# Editing a nanobody against a PqqD family protein

The target is a PqqD family protein from a Clostridiales bacterium.

Target sequence: MKIKKGFVLRKVGGENIVVPVGEMSKSFHGMIKLNETGGFLWNFFLKEQSEEEAVAALLGEYEVSREEAERDVERFAEILRSNAFAE

Starting nanobody, numbered sequentially along the chain: QVQLQESGGGLVQPGGSLRLSCAASGFTSGIYLMRWYRQAPGEEREFVAFILIGGMMENYADSVKGRFTISRDNGKNTLYLQMNSLKPEDTAVYFCVAKASGRPDSWGQGTQVTVSS

All structures here are computed, and the binding outcomes are judged from those models rather than measured.

## 1. Mutant L52F/G55D/M57I

L52F/G55D/M57I gives a large predicted loss. In the nanobody's CDR2, Leu52 originally rests against target Arg75 and Ile79, Gly55 makes a backbone hydrogen bond to target Asn35, and Met57 lies among target Ile32, Leu34, Phe76 and Ile79. The mutant cannot be placed reliably. Branched isoleucine may fit poorly where flexible methionine sat, but any of the edits could be responsible. The starting design remains the parent sequence.

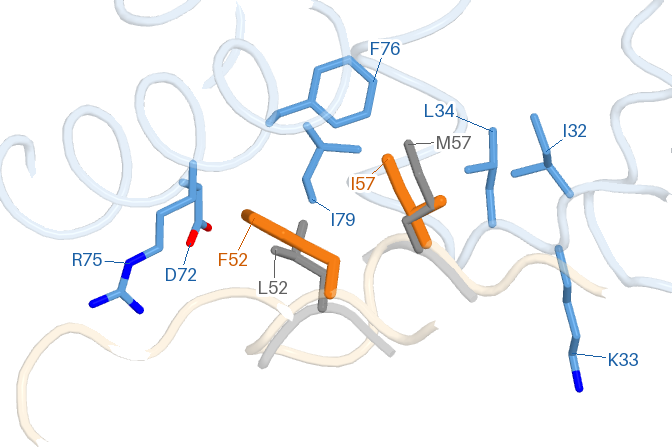
M57I and L52F near target Ile32, Leu34, Arg75, Phe76 and Ile79, with old side chains gray, new ones orange and target residues blue. The close-ups each come from a single predicted structure, whose polar contacts are dashed; the text goes by what most predictions agree on, which may be fewer bonds.

## 2. Mutant M56G/E58T

With M56G/E58T in CDR2, the modelled interaction gets much weaker. Binder Met56 and Glu58 pair backbone to backbone with target Asn35 and Lys33. Met56 also touches target Asn35, Thr37, Asp72 and Phe76, while Glu58 forms a salt bridge with Lys33. Removing both the bulk and the charge plausibly explains why no dependable complex emerges.

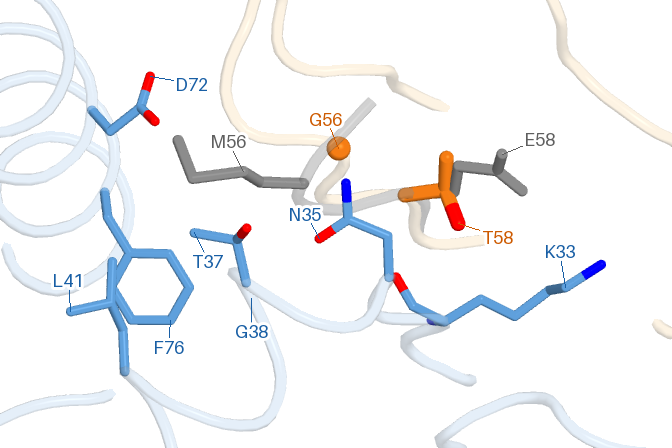
M56G and E58T, laid onto the parent's pose, near target Lys33, Asn35, Thr37, Asp72 and Phe76.

## 3. Mutant G55D/M56G/E58M

G55D/M56G/E58M is predicted to bind far more weakly. Again the binder gives up the Met56 side chain and the charge facing target Lys33, now with an acid added beside target Asn35. Its position on the target is uncertain, and the three effects cannot be separated.

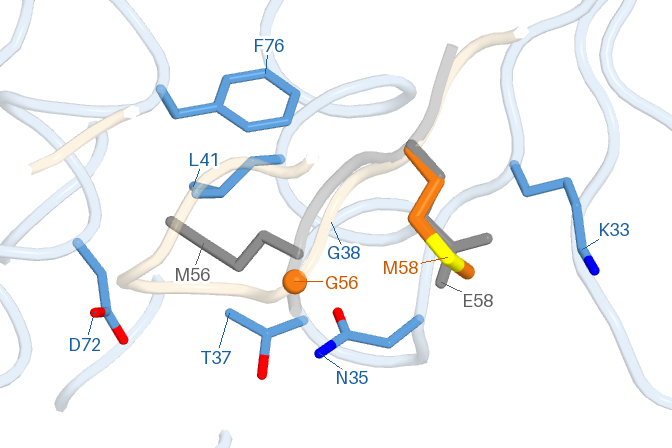
M56G and E58M, laid onto the parent's pose, near target Lys33, Asn35, Asp72 and Phe76.

## 4. Mutant L33F/F50W/N59R

L33F/F50W/N59R brings a large predicted gain and becomes the parent sequence. Binder positions 33, in CDR1, and 50, in CDR2, still meet target Ile79, now with larger side chains. Asn59 bonded to the backbone of target Met31; Arg59 bonds to that of His29 instead, keeps contact with Ile32 and reaches Phe28.

Nearby, binder Leu52 gains target Phe76, Ile53 gains Arg75, and Gly54 adds a backbone hydrogen bond to Asn35. CDR2 seems better seated, though this mutant alone cannot show which edit is responsible.

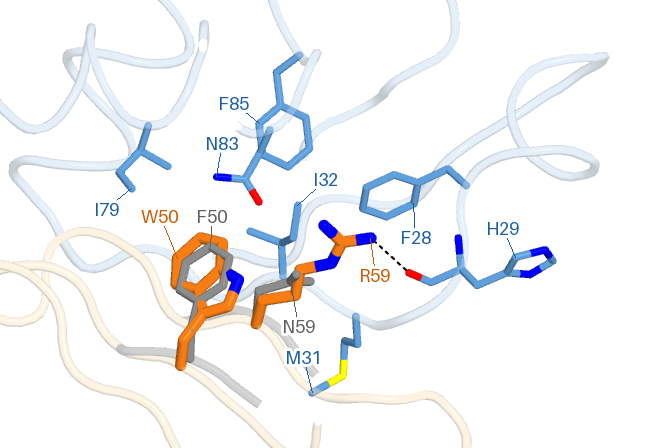
N59R and F50W near target Phe28, His29, Met31, Ile32 and Ile79.

## 5. Mutant F33W/M56T/E58Y

F33W/M56T/E58Y is predicted to impair binding severely. It enlarges the binder's ring at target Ile79, shortens the side chain against Thr37, Asp72 and Phe76, and replaces the acid opposite Lys33. Crowding or lost packing could contribute, but the model is too uncertain to tell.

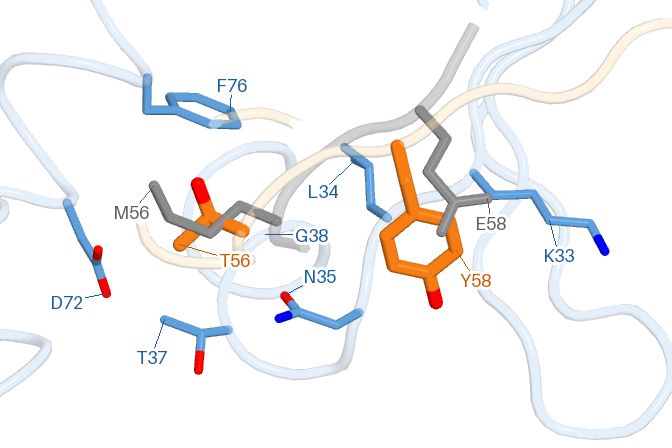
M56T and E58Y near target Lys33, Asn35, Thr37, Asp72 and Phe76.

## 6. Mutant G55N

G55N leaves predicted binding essentially unchanged and is not kept. Binder Asn55 makes the same backbone hydrogen bond to target Asn35 as glycine. The position apparently has room for a small polar side chain but gains nothing from it.

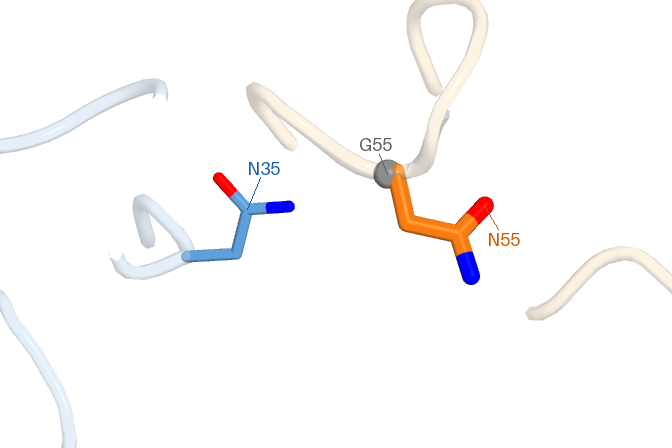
G55N beside target Asn35.

## 7. Mutant Y32T/G55L

The modelled interaction weakens sharply with Y32T/G55L, and no reliable arrangement is found. In CDR1, threonine removes a ring that lay against target Arg75 and Glu78 and hydrogen bonded to the latter. Leucine may also suit the CDR2 spot beside target Asn35 less well than glycine or asparagine.

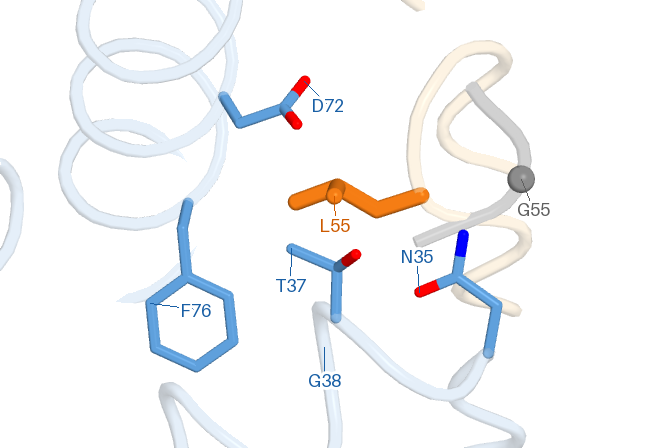
G55L near target Asn35, Thr37, Asp72 and Phe76.

## 8. Mutant F33L/E58D/S101H

F33L/E58D/S101H produces a large predicted loss. In the parent sequence, Phe33 touches target Ile79, Glu58 pairs with the Lys33 backbone, and CDR3 Ser101 hydrogen bonds to Arg75. Aspartate keeps the charge with less reach, and histidine is much bulkier than serine. Without a trustworthy pose, the cause stays open.

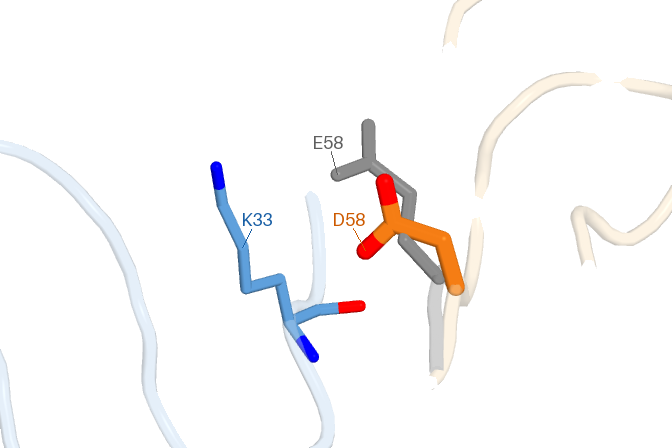
E58D beside target Lys33.

## 9. Mutant Y32Q/W50N

Y32Q/W50N is expected to bind much more weakly. Binder Gln32 still touches target Glu78 but loses tyrosine's hydrogen bond and its contact with Arg75. Small, polar Asn50 only grazes target Ile79 and Asn83. The hydrogen bonds from binder Gly54 and Ser101 also vanish. New contacts from binder Phe33 and Met56 apparently cannot make up for two missing rings.

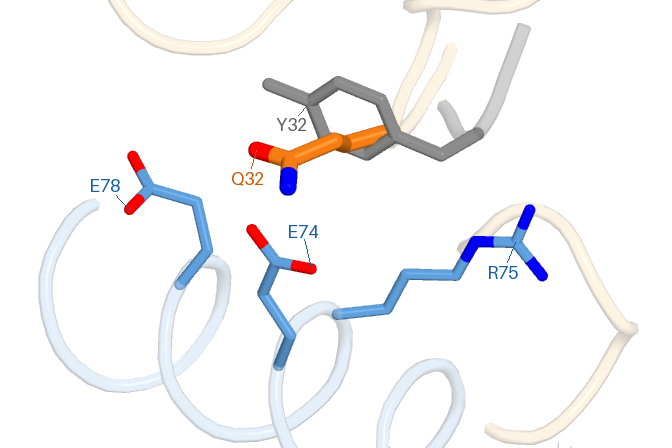
Y32Q near target Glu74, Arg75 and Glu78.

## 10. Mutant W50F

W50F, a single reversion, greatly weakens the modelled interaction. Binder Phe50 still meets target Ile79, but Gly54 loses its bond to target Asn35 and Ser101 its bond to Arg75. This isolates Trp50 as important in the parent sequence. Its broader ring may hold the nanobody at an angle that lets those distant bonds form.

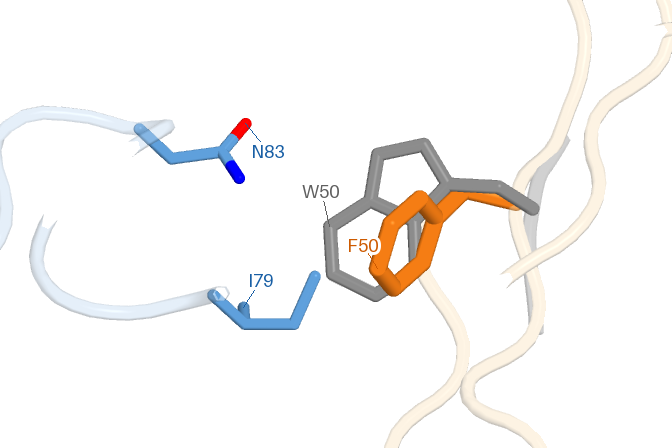
W50F near target Ile79 and Asn83.

## 11. Mutant F33L/G54R

F33L/G54R is predicted to improve binding, and both edits pass into the parent sequence. Restored binder Leu33 contacts target Ile79 as phenylalanine did. In CDR2, Arg54 keeps glycine's backbone bond to target Asn35 and adds a salt bridge with Asp72. That charge pairing is a plausible source of the gain, although neither edit is tested alone.

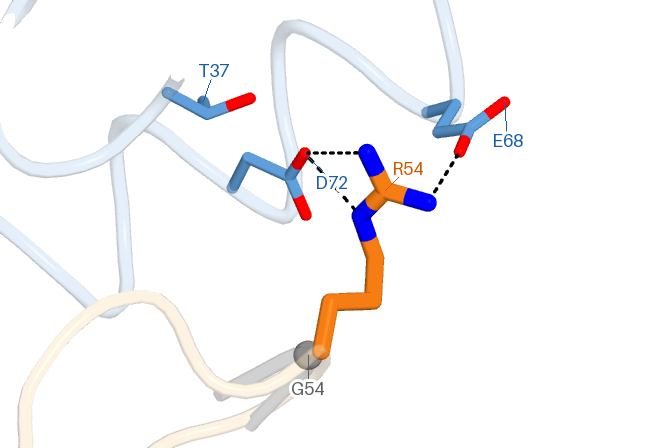
G54R near target Thr37, Glu68 and Asp72.

## 12. Mutant R54H/M56L

With R54H/M56L, predicted binding holds about level, so the parent sequence stays. Binder His54 replaces the salt bridge with a hydrogen bond and packing against target Asp72. Leu56 keeps methionine's contacts and adds target Gly38, while binder Tyr32 loses its bond to Glu78. A polar partner for Asp72 and a sizeable hydrophobic residue at 56 seem to preserve the parent's chemistry.

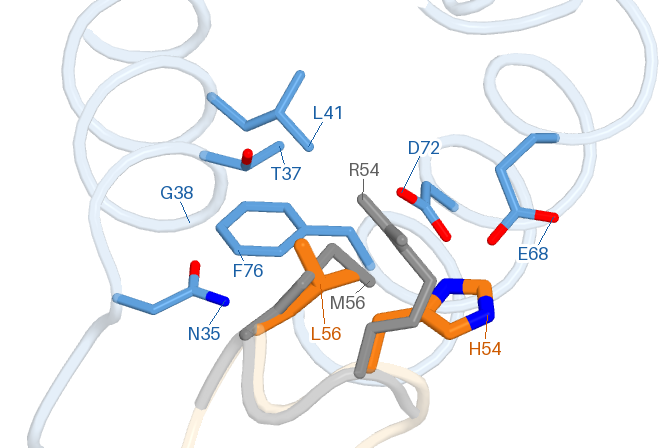
M56L and R54H near target Asn35, Thr37, Gly38, Asp72 and Phe76.

## 13. Mutant R59V

The R59V mutant is predicted to bind more tightly and becomes the parent sequence. Binder Arg59 touched target Ile32 and hydrogen bonded to Asn83 and the His29 backbone; valine simply rests against target Phe28. Binder framework residue Asp62 trades a bond to the target Gly30 backbone for backbone pairing with His29. A compact hydrophobic side chain may let this loop settle better, despite making fewer hydrogen bonds itself.

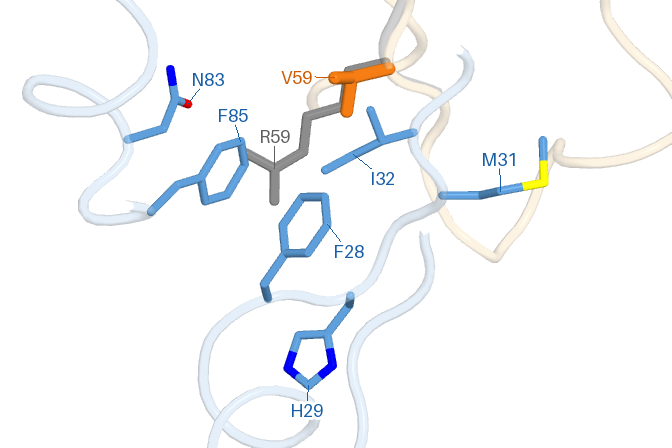
R59V near target Phe28, His29, Ile32 and Asn83.

## 14. Mutant Y32I

Y32I results in a predicted loss. Binder Ile32 still touches target Arg75 but gives up both the packing and the hydrogen bond with Glu78, and binder Ile53 loses contact with Arg71. Isoleucine is probably too short to span both helix residues as the ring did.

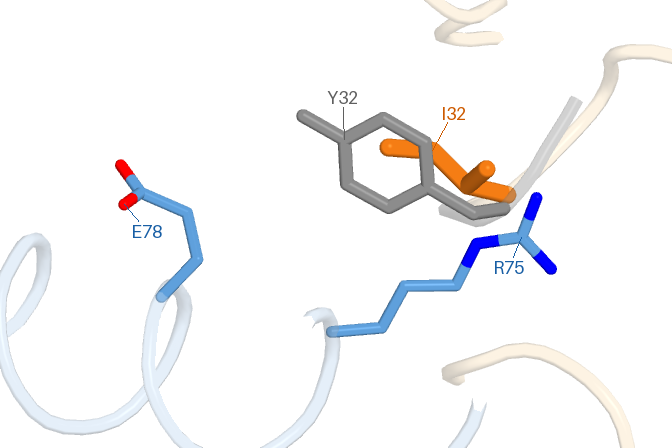
Y32I beside target Arg75 and Glu78.

## 15. Mutant W50M/M57W

For W50M/M57W, the modelled interaction gets far weaker. Binder Met50 still contacts target Ile79. Trp57 keeps methionine's partners, which by now include target Trp42, and adds Leu80 and Phe85. However, binder Leu33, Leu52 and Ile53 lose target Ile79, Phe76 and Arg71, respectively. The bulky ring may push the helix away, but losing Trp50 could alone be costly, as W50F suggests.

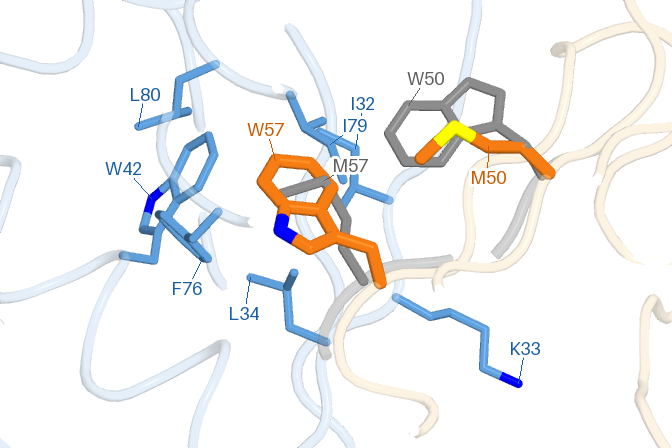
M57W and W50M near target Ile32, Leu34, Trp42, Phe76, Ile79 and Leu80.

## 16. Mutant Y32R

Y32R is predicted to impair binding greatly. Binder Arg32 forms a salt bridge with target Glu78 but sits close to the like-charged Arg75. Binder Ser101 loses its bond to Arg75, Arg54 its backbone bond to Asn35, and Ile53 its contact with Arg71. Repulsion and the missing ring probably outweigh the new salt bridge.

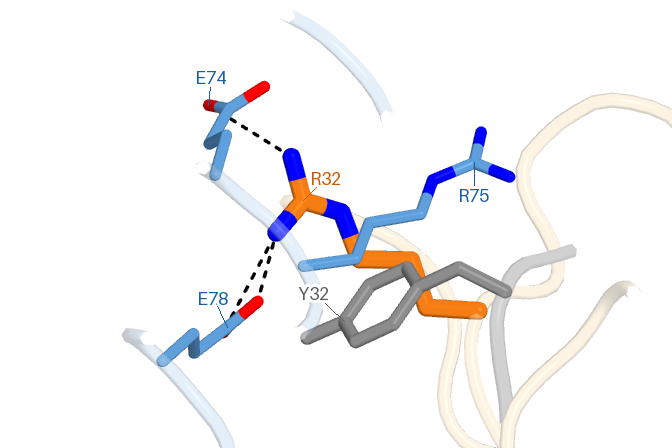
Y32R near target Glu74, Arg75 and Glu78.

## 17. Mutant Y32F

Y32F makes no appreciable difference to predicted binding and is not adopted. Binder Phe32 lies against both target Arg75 and Glu78 without tyrosine's hydrogen bond. Binder Ile53 again loses target Arg71, so that contact seems dispensable. Together with Y32I and Y32R, this suggests the ring matters more than the hydroxyl.

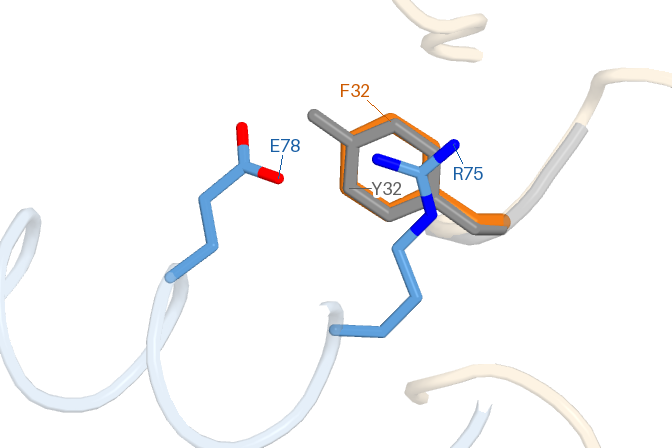
Y32F beside target Arg75 and Glu78.

## What the predictions favor

The best design is mutant 13, which differs from the start by F50W/G54R/N59V. It is predicted to bind far more tightly, with a confidently modelled interface.

Final sequence: QVQLQESGGGLVQPGGSLRLSCAASGFTSGIYLMRWYRQAPGEEREFVAWILIRGMMEVYADSVKGRFTISRDNGKNTLYLQMNSLKPEDTAVYFCVAKASGRPDSWGQGTQVTVSS

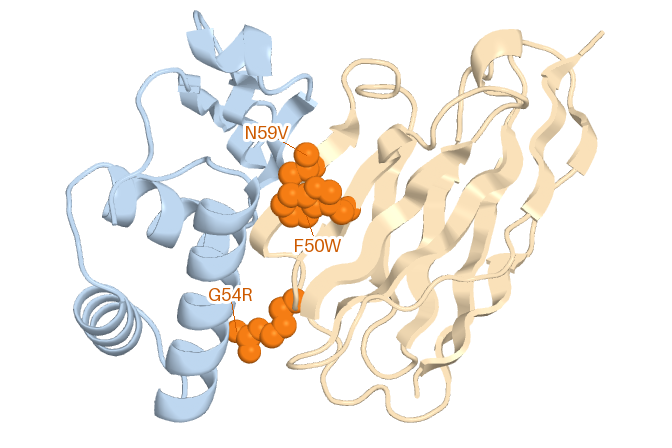
The final complex, with the target pale blue, the binder pale orange and side chains that differ from the start as orange spheres.

CDR2 carries most of the interface. Binder residues 54 to 56, Glu58, Tyr60 and Asp62 make backbone hydrogen bonds along the target from Asn35 to His29, while Leu33, Trp50, Leu52, Met56 and Met57 cover the hydrophobic surface around target Phe76 and Ile79.

The predictions favor tryptophan at binder position 50, an aromatic ring at 32 across target Arg75 and Glu78, and compact valine at 59 against Phe28. They are consistent with arginine or histidine at 54 facing target Asp72, methionine or leucine at 56, and glycine or asparagine at 55. Met57, Glu58 and Ser101 are sensible to keep, although they are replaced only alongside other edits.

The models argue against shrinking binder position 50, losing the ring at 32 or placing a positive charge there beside target Arg75. Combinations that strip the side chain from 56 also fare poorly. An added contact is not enough when the surrounding fit suffers.